Mutating a minibinder at a loop-rich surface of TIM50

The surface covered by the binder centred on two loop segments of TIM50, a subunit of the mitochondrial inner membrane import translocase, here from Selaginella moellendorffii. The binder was a helical protein of 79 residues. All structures and binding outcomes described here were computed, and none was measured.

Target sequence: MESSKPTLVLDIDNTLVCGRATKRPGLDEFLARVSKLYEIVVFTSGNRERADRIIDHILKVNVARRLYNDSCVRGTKPLEILGKDLRRVVAIDDNPLAFAGNEENGLAVVPFSEWSMEEEEREKNLIKLLPLLEGISSLEDLRPPLKQWKEGIESELKLPSSC

Starting binder: MSEKEKEKRKKEILKLLEKYAKKVEGSALSELIYEALYGKKAKRLENAIYRLLDFGLTPDEVAEDIIESMSYDLENYGR

The predicted pose of the binder on its target:
Amino acid sequence: MESSKPTLVLDIDNTLVCGRATKRPGLDEFLARVSKLYEIVVFTSGNRERADRIIDHILKVNVARRLYNDSCVRGTKPLEILGKDLRRVVAIDDNPLAFAGNEENGLAVVPFSEWSMEEEEREKNLIKLLPLLEGISSLEDLRPPLKQWKEGIESELKLPSSC
Amino acid sequence: MSEKEKEKRKKEILKLLEKYAKKVEGSALSELIYEALYGKKAKRLENAIYRLLDFGLTPDEVAEDIIESMSYDLENYGR
């Protein structure tokens, strides 16, 4: 299990935190549960100093690798830099343009904002991803179930590991 | 900082926010501030205030930060 963990690539701003460092509701539970099943990588368009402060003091989970704005290419976050089997990589970001060239690996979330989000959406958005992420973590290729989930066809196809 | 001191500074910040909302009355920003002061975002405002005080900001700095973040959200995410 440990040596075969898939990789979860996480954006920071407007995905996990917003503003000065407001945590998205459910962040701690989300990170605690996904870190059991995925190797966590942070890939942010922000600078190193800000990103490191957030990782060290707000996220407080083991982050195997930290990638910053100098690894971005024209606003995209190329997953090829990871040197991983891309069949086993999921990337979460509020900006779907970050997934350019790796759209099959991308899982977009509604941008987390302090004041504009409706309270219901703000409170539950990250937690709603847990059944999907936990259910697919043992699969050889994570991209087909991600595609099906994004298309809203969950009731027709059961995730092999959870069922 | 003591719970009593936080409550005192929170009251000061709420007054600063209301004063500003009246200054910009009729705008989307004023409406958002009122929703945070008296409406469904009141708990959200309280949490933001205490978080910013814990960062060591003064009441004036907290109010300014909140107004700026509301303005940013309105420009970028609407409502």

In the starting model, binder residues L32, L45, A48, I66 and M70 surrounded target W115, while binder R44 and D73 hydrogen-bonded to the backbone of its loop. Binder R51 linked target T22 and E114, and binder D65 formed a salt bridge with target R20. Each trial mutated the best design so far.

1. With L45F, R51M, D73N and L74I, predicted binding suffered greatly. R51 had paired with target E114, and both L45 and D73 had lain against target W115, whereas L74 only grazed the target. No reliable pose emerged, so the removal of two charges and crowding by phenylalanine were only possible causes.

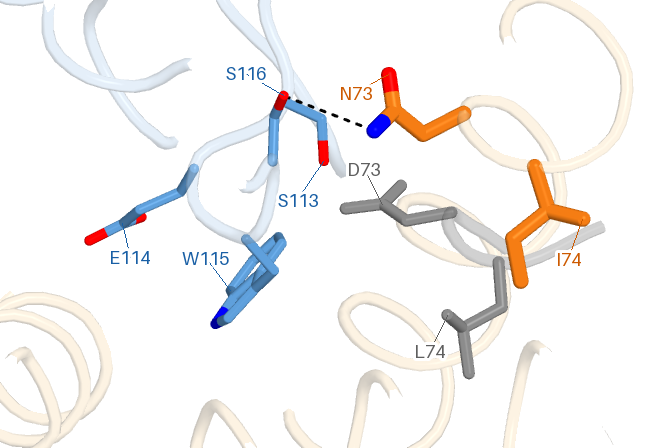
D73N and L74I are shown beside target S113 to S116, with old side chains in gray, new ones in orange and target residues in blue. Each close-up shows one of several predicted models, with close polar atoms joined by dashes; a bond that most other predictions lack is treated as absent in the text.

2. In terms of binding the target, L45Y and S69I were predicted to make the binder far inferior to the starting design. L45 had contacted target W115, and S69 had hydrogen-bonded to it. The variant could not be placed with confidence, but isoleucine lacks serine's hydroxyl, and tyrosine may have been too large beside the indole ring.

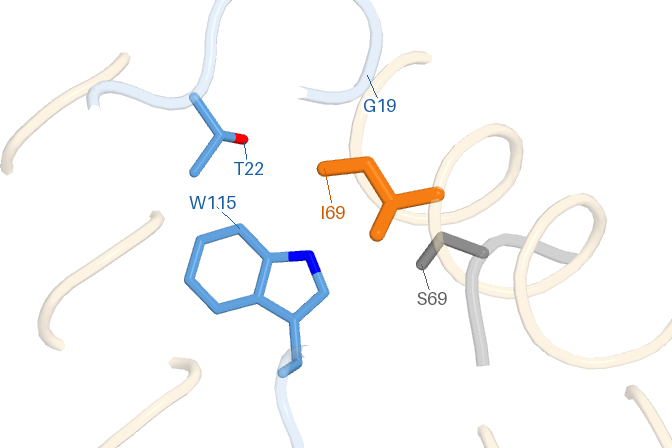
S69I is shown with target G19, T22 and W115.

3. Relative to the starting design, R44F, D65E, Y77S and R79T greatly weakened the modelled association. R44 had bonded to the backbone of target E114 and M117 and paired with E119, which a phenyl ring cannot do. D65, Y77 and R79 had engaged target R20, N14 and S116, respectively. Without a dependable pose, the loss could not be apportioned.

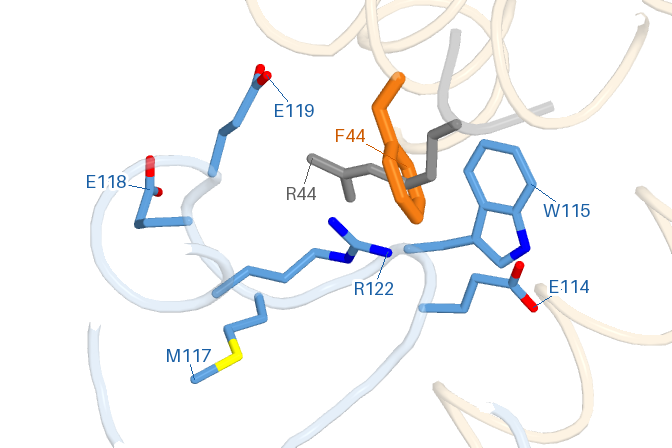
R44F is shown among target E114, W115, M117, E119 and R122.

4. For K41Y, R51T, D73N and R79N, computed binding declined, and the binder's placement was uncertain. K41 had only brushed the target, and R79 had bonded to the backbone of target S116. As in trial 1, positions 51 and 73 both lost their charges, which may have loosened the hold on the target's W115 loop.

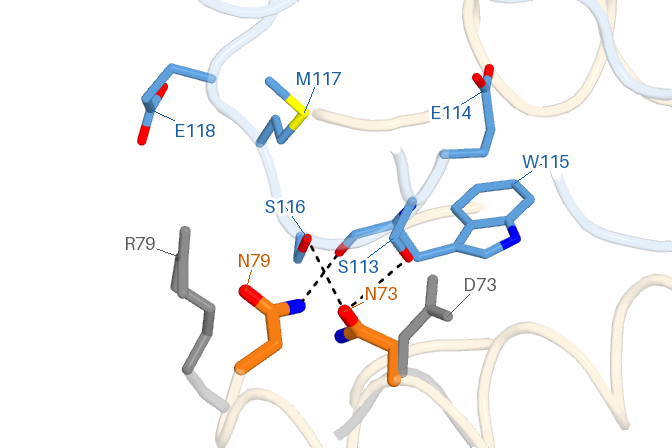
D73N and R79N are shown along target S113 to E118.

5. K41A, R44A, A48G and D65N were predicted to leave the binder far inferior to the starting design, and gave no trustworthy pose. Alanine could not supply the polar bonds of R44, nor asparagine the salt bridge to target R20. Glycine also removed a methyl group from beside target W115 and may have destabilised the binder's third helix.

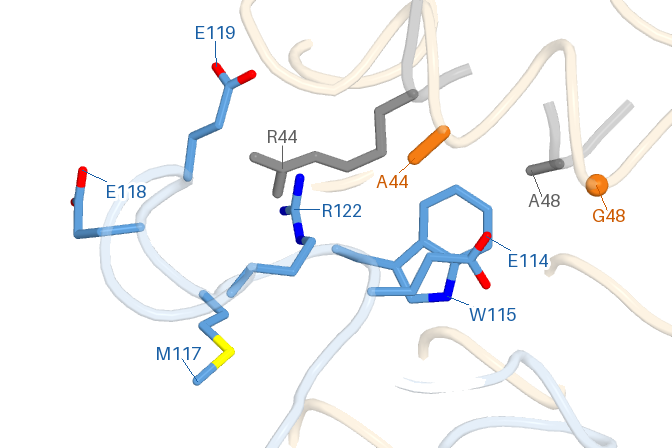
R44A and A48G are shown with target E114, W115, E119 and R122.

6. Compared with the starting design, M70F and D73I sharply weakened the predicted association. Both original residues had rested on target W115, and D73 had bonded to the backbone of E114 and W115. The new geometry was unresolved, although an isoleucine side chain cannot form such bonds, and a rigid ring may have fitted less readily than flexible methionine.

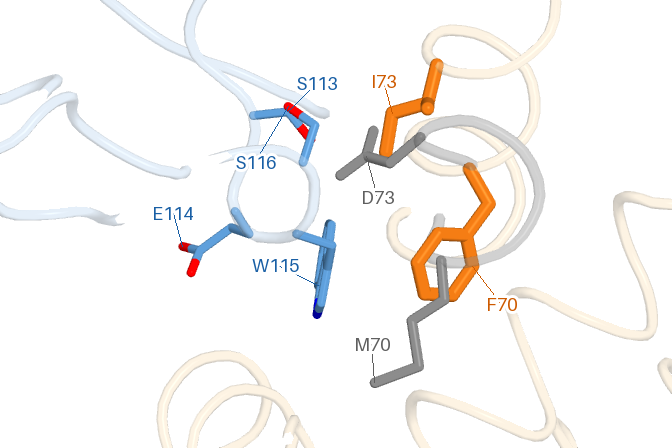
D73I and M70F are shown beside target S113 to S116.

7. With R44Q, A48N, R51D and Y77W, predicted binding improved greatly, and all four mutations were carried forward. Q44 gave up the salt bridge to target E119 but bonded to both the backbone and side chain of E114, and placed no positive charge beside target R122. N48 took over the hydrogen bond to target T22 from position 51, where aspartate now bonded to the backbone of target K23. W77 lay against target S116, without tyrosine's bond to N14. Elsewhere, binder A36 reached target W115, and binder L52 and F55 reached A21, while binder K40 and S69 lost their bonds to the target. Reduced repulsion and better-placed hydrogen bonds plausibly helped, but no single mutation could be credited.

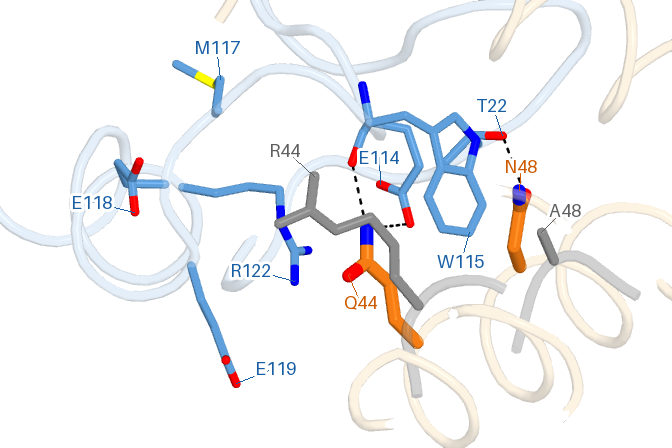
R44Q and A48N are shown with target T22, E114, W115 and R122.

8. In predicted binding, K4E, D73L, W77L and R79Q made the binder far inferior to the best design so far. L73 still touched target W115 and S116 but lost the backbone hydrogen bonds. L77 made no lasting contact, and binder L32 left W115. Positions 4 and 79 had no steady contact before or after, which pointed to 73 and 77 as the likelier causes.

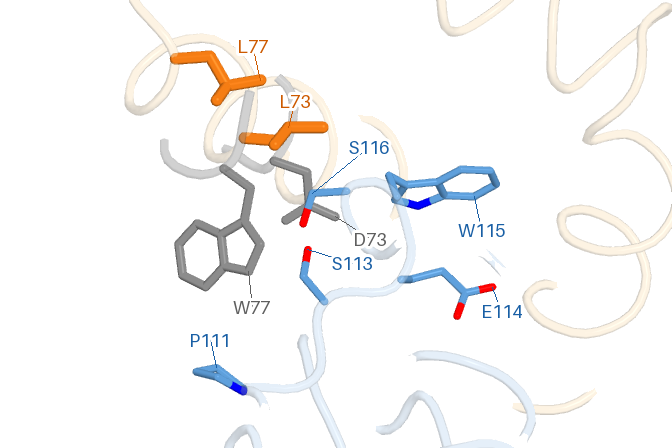
D73L and W77L are shown with target P111 and S113 to S116.

9. Relative to the best design so far, N48E and F55W greatly weakened the computed association, leaving no credible pose. F55 had nestled among target A21, R53, I54, H57 and I58, where tryptophan may have been too bulky. N48E replaced the partner of target T22 with an acid that target E114 might repel.

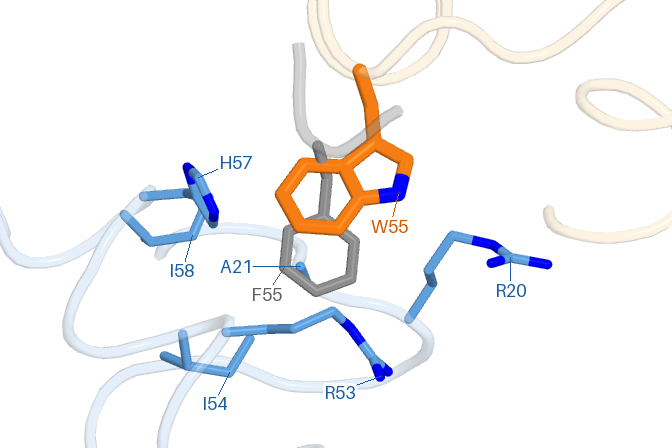
F55W is shown among target A21, R53, I54, H57 and I58.

10. In the case of L52R, E61L, D65R and R79Y, modelled binding suffered heavily, and the pose shifted. R52 traded packing against target A21 for a salt bridge with E114, while binder Q44 lost its bond to that side chain. R65 put a like charge beside target R20, formerly the partner of D65. These costs probably outweighed the new contacts. Neither L61 nor Y79 steadily touched the target.

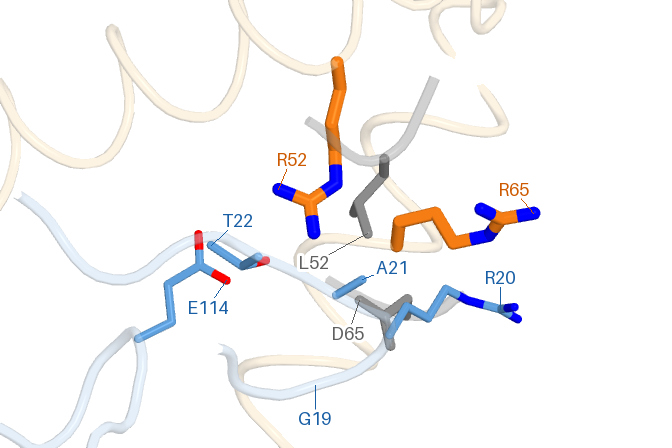
D65R and L52R are shown with target R20, A21 and E114.

11. N48Q, L52Y, F55L and L57A were expected to make the binder far inferior to the best design so far. L52 and F55 had covered target A21, and L57 had leaned on target R20. No pose was secure, but resizing all three may have spoiled their fit, and the longer Q48 may have missed target T22.

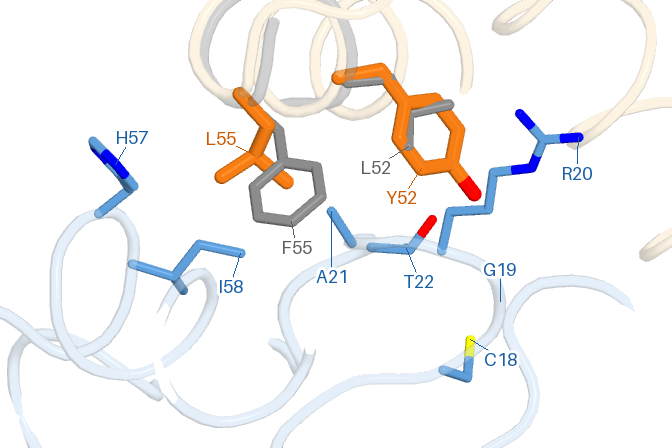
F55L and L52Y are shown overlaid on the earlier design's pose, near target R20, A21, H57 and I58.

12. Against the best design so far, Q44L and N48A markedly weakened the predicted association. L44 merely skimmed target E114 and W115, and A48 contacted W115 with no bond to T22. Binder L32 and A36 also left W115. New hydrogen bonds from binder S69 and D73 did not compensate, suggesting that one or both amides helped seat the binder.

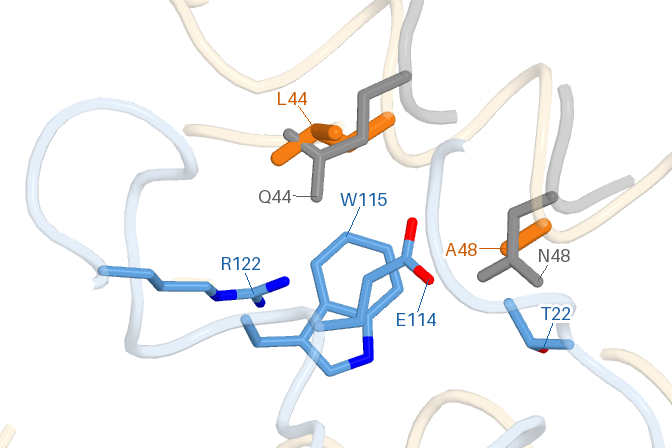
Q44L and N48A are shown with target T22, E114, W115 and R122.

13. With L32M and N48Y, computed binding fell steeply, and the complex could not be modelled reliably. L32 had flanked target W115, and N48 had bonded to target T22. Tyrosine may have been too large to sit between the two target loops, although an effect of methionine could not be excluded.

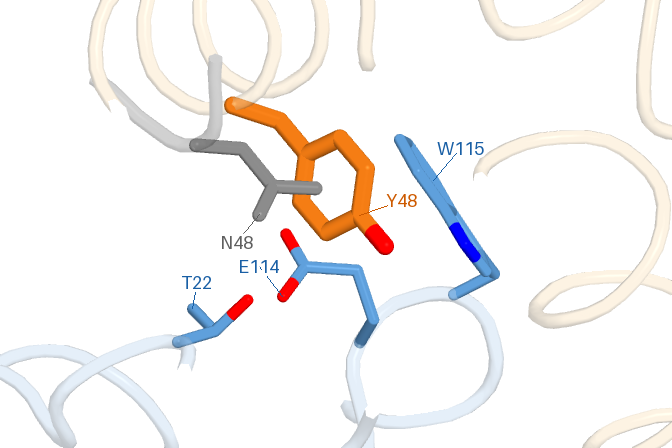
N48Y is shown with target T22, E114 and W115.

14. In terms of binding the target, V62A and S69E were predicted to make the binder superior to the best design so far, and both were kept. S69 had by then scarcely reached the target, whereas the longer E69 lay against target G19 and bonded to its backbone. This probably outweighed the loss of binder D65's salt bridge to R20 and binder F55's backbone bond to R53. Position 62 made no steady contact, but an indirect contribution remained possible.

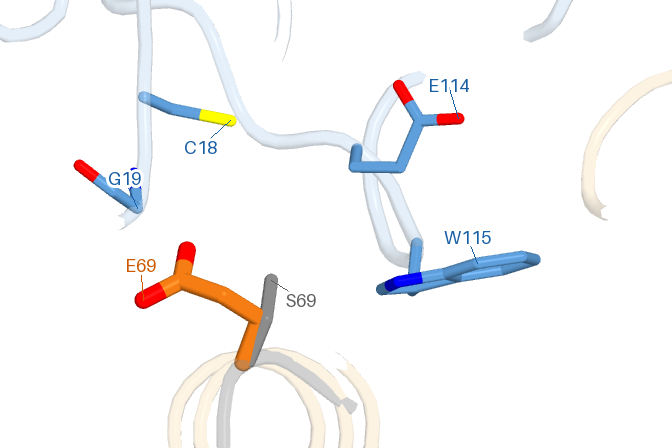
S69E is shown with target C18, G19, E114 and W115.

15. Relative to the best design so far, Q44I and D51R greatly weakened the modelled association. I44 touched target E114 and W115 without hydrogen bonding. R51 recovered its links to target T22 and E114, but the bond to K23 disappeared, as did binder N48's bond to T22. Restored salt bridges, including that of binder D65, apparently could not replace the lost hydrogen bonds.

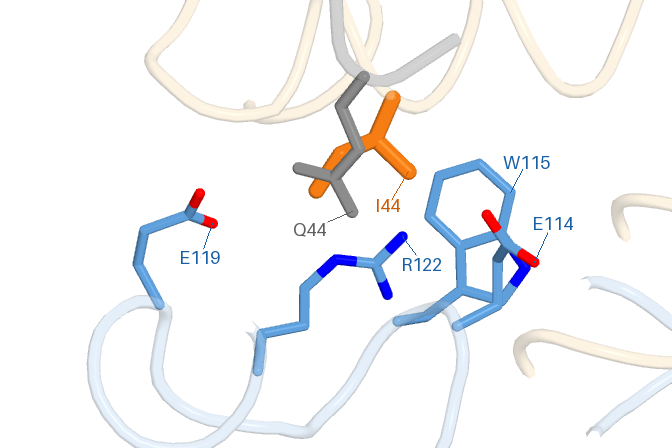
Q44I is shown with target E114, W115, E119 and R122.

The best design overall came from trial 14 and carried R44Q, A48N, R51D, V62A, S69E and Y77W. Its interface was modelled with confidence, and its predicted binding far exceeded that of the starting design.

Final binder: MSEKEKEKRKKEILKLLEKYAKKVEGSALSELIYEALYGKKAKQLENNIYDLLDFGLTPDEAAEDIIEEMSYDLENWGR

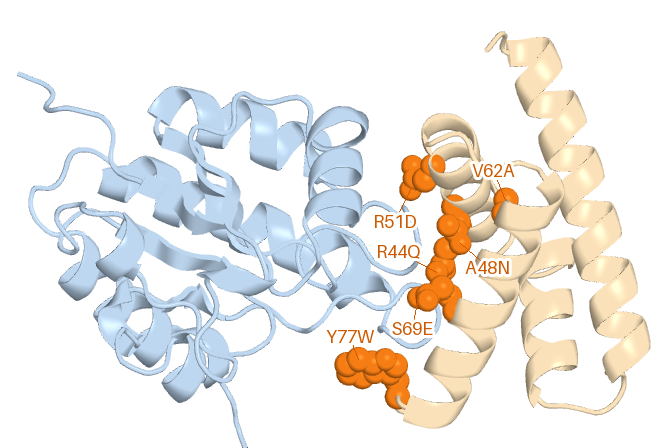
The whole final complex is shown with the target in pale blue, the binder in pale orange and side chains that differ from the start as orange spheres.

The predictions favoured a binder that enclosed target W115 with the largely aliphatic side chains of L32, A36, K41, L45 and M70, with binder W77 against the neighbouring S113 and S116. A second hydrophobic group, binder L52, F55 and L57, covered target R20 and A21, with F55 extending to the helix bearing I54 and H57. Around these, the preferred residues were hydrogen-bonding ones: amides at binder positions 44 and 48 for target E114 and T22, and acids at 51, 65, 69 and 73 for the backbone of the two target loops.

The predictions disfavoured hydrophobic replacements at binder positions 44 and 73, departures from asparagine at 48, resizing of F55, and positive charge facing target R20. Because mutations were always tested in combination, each of these preferences remained an inference.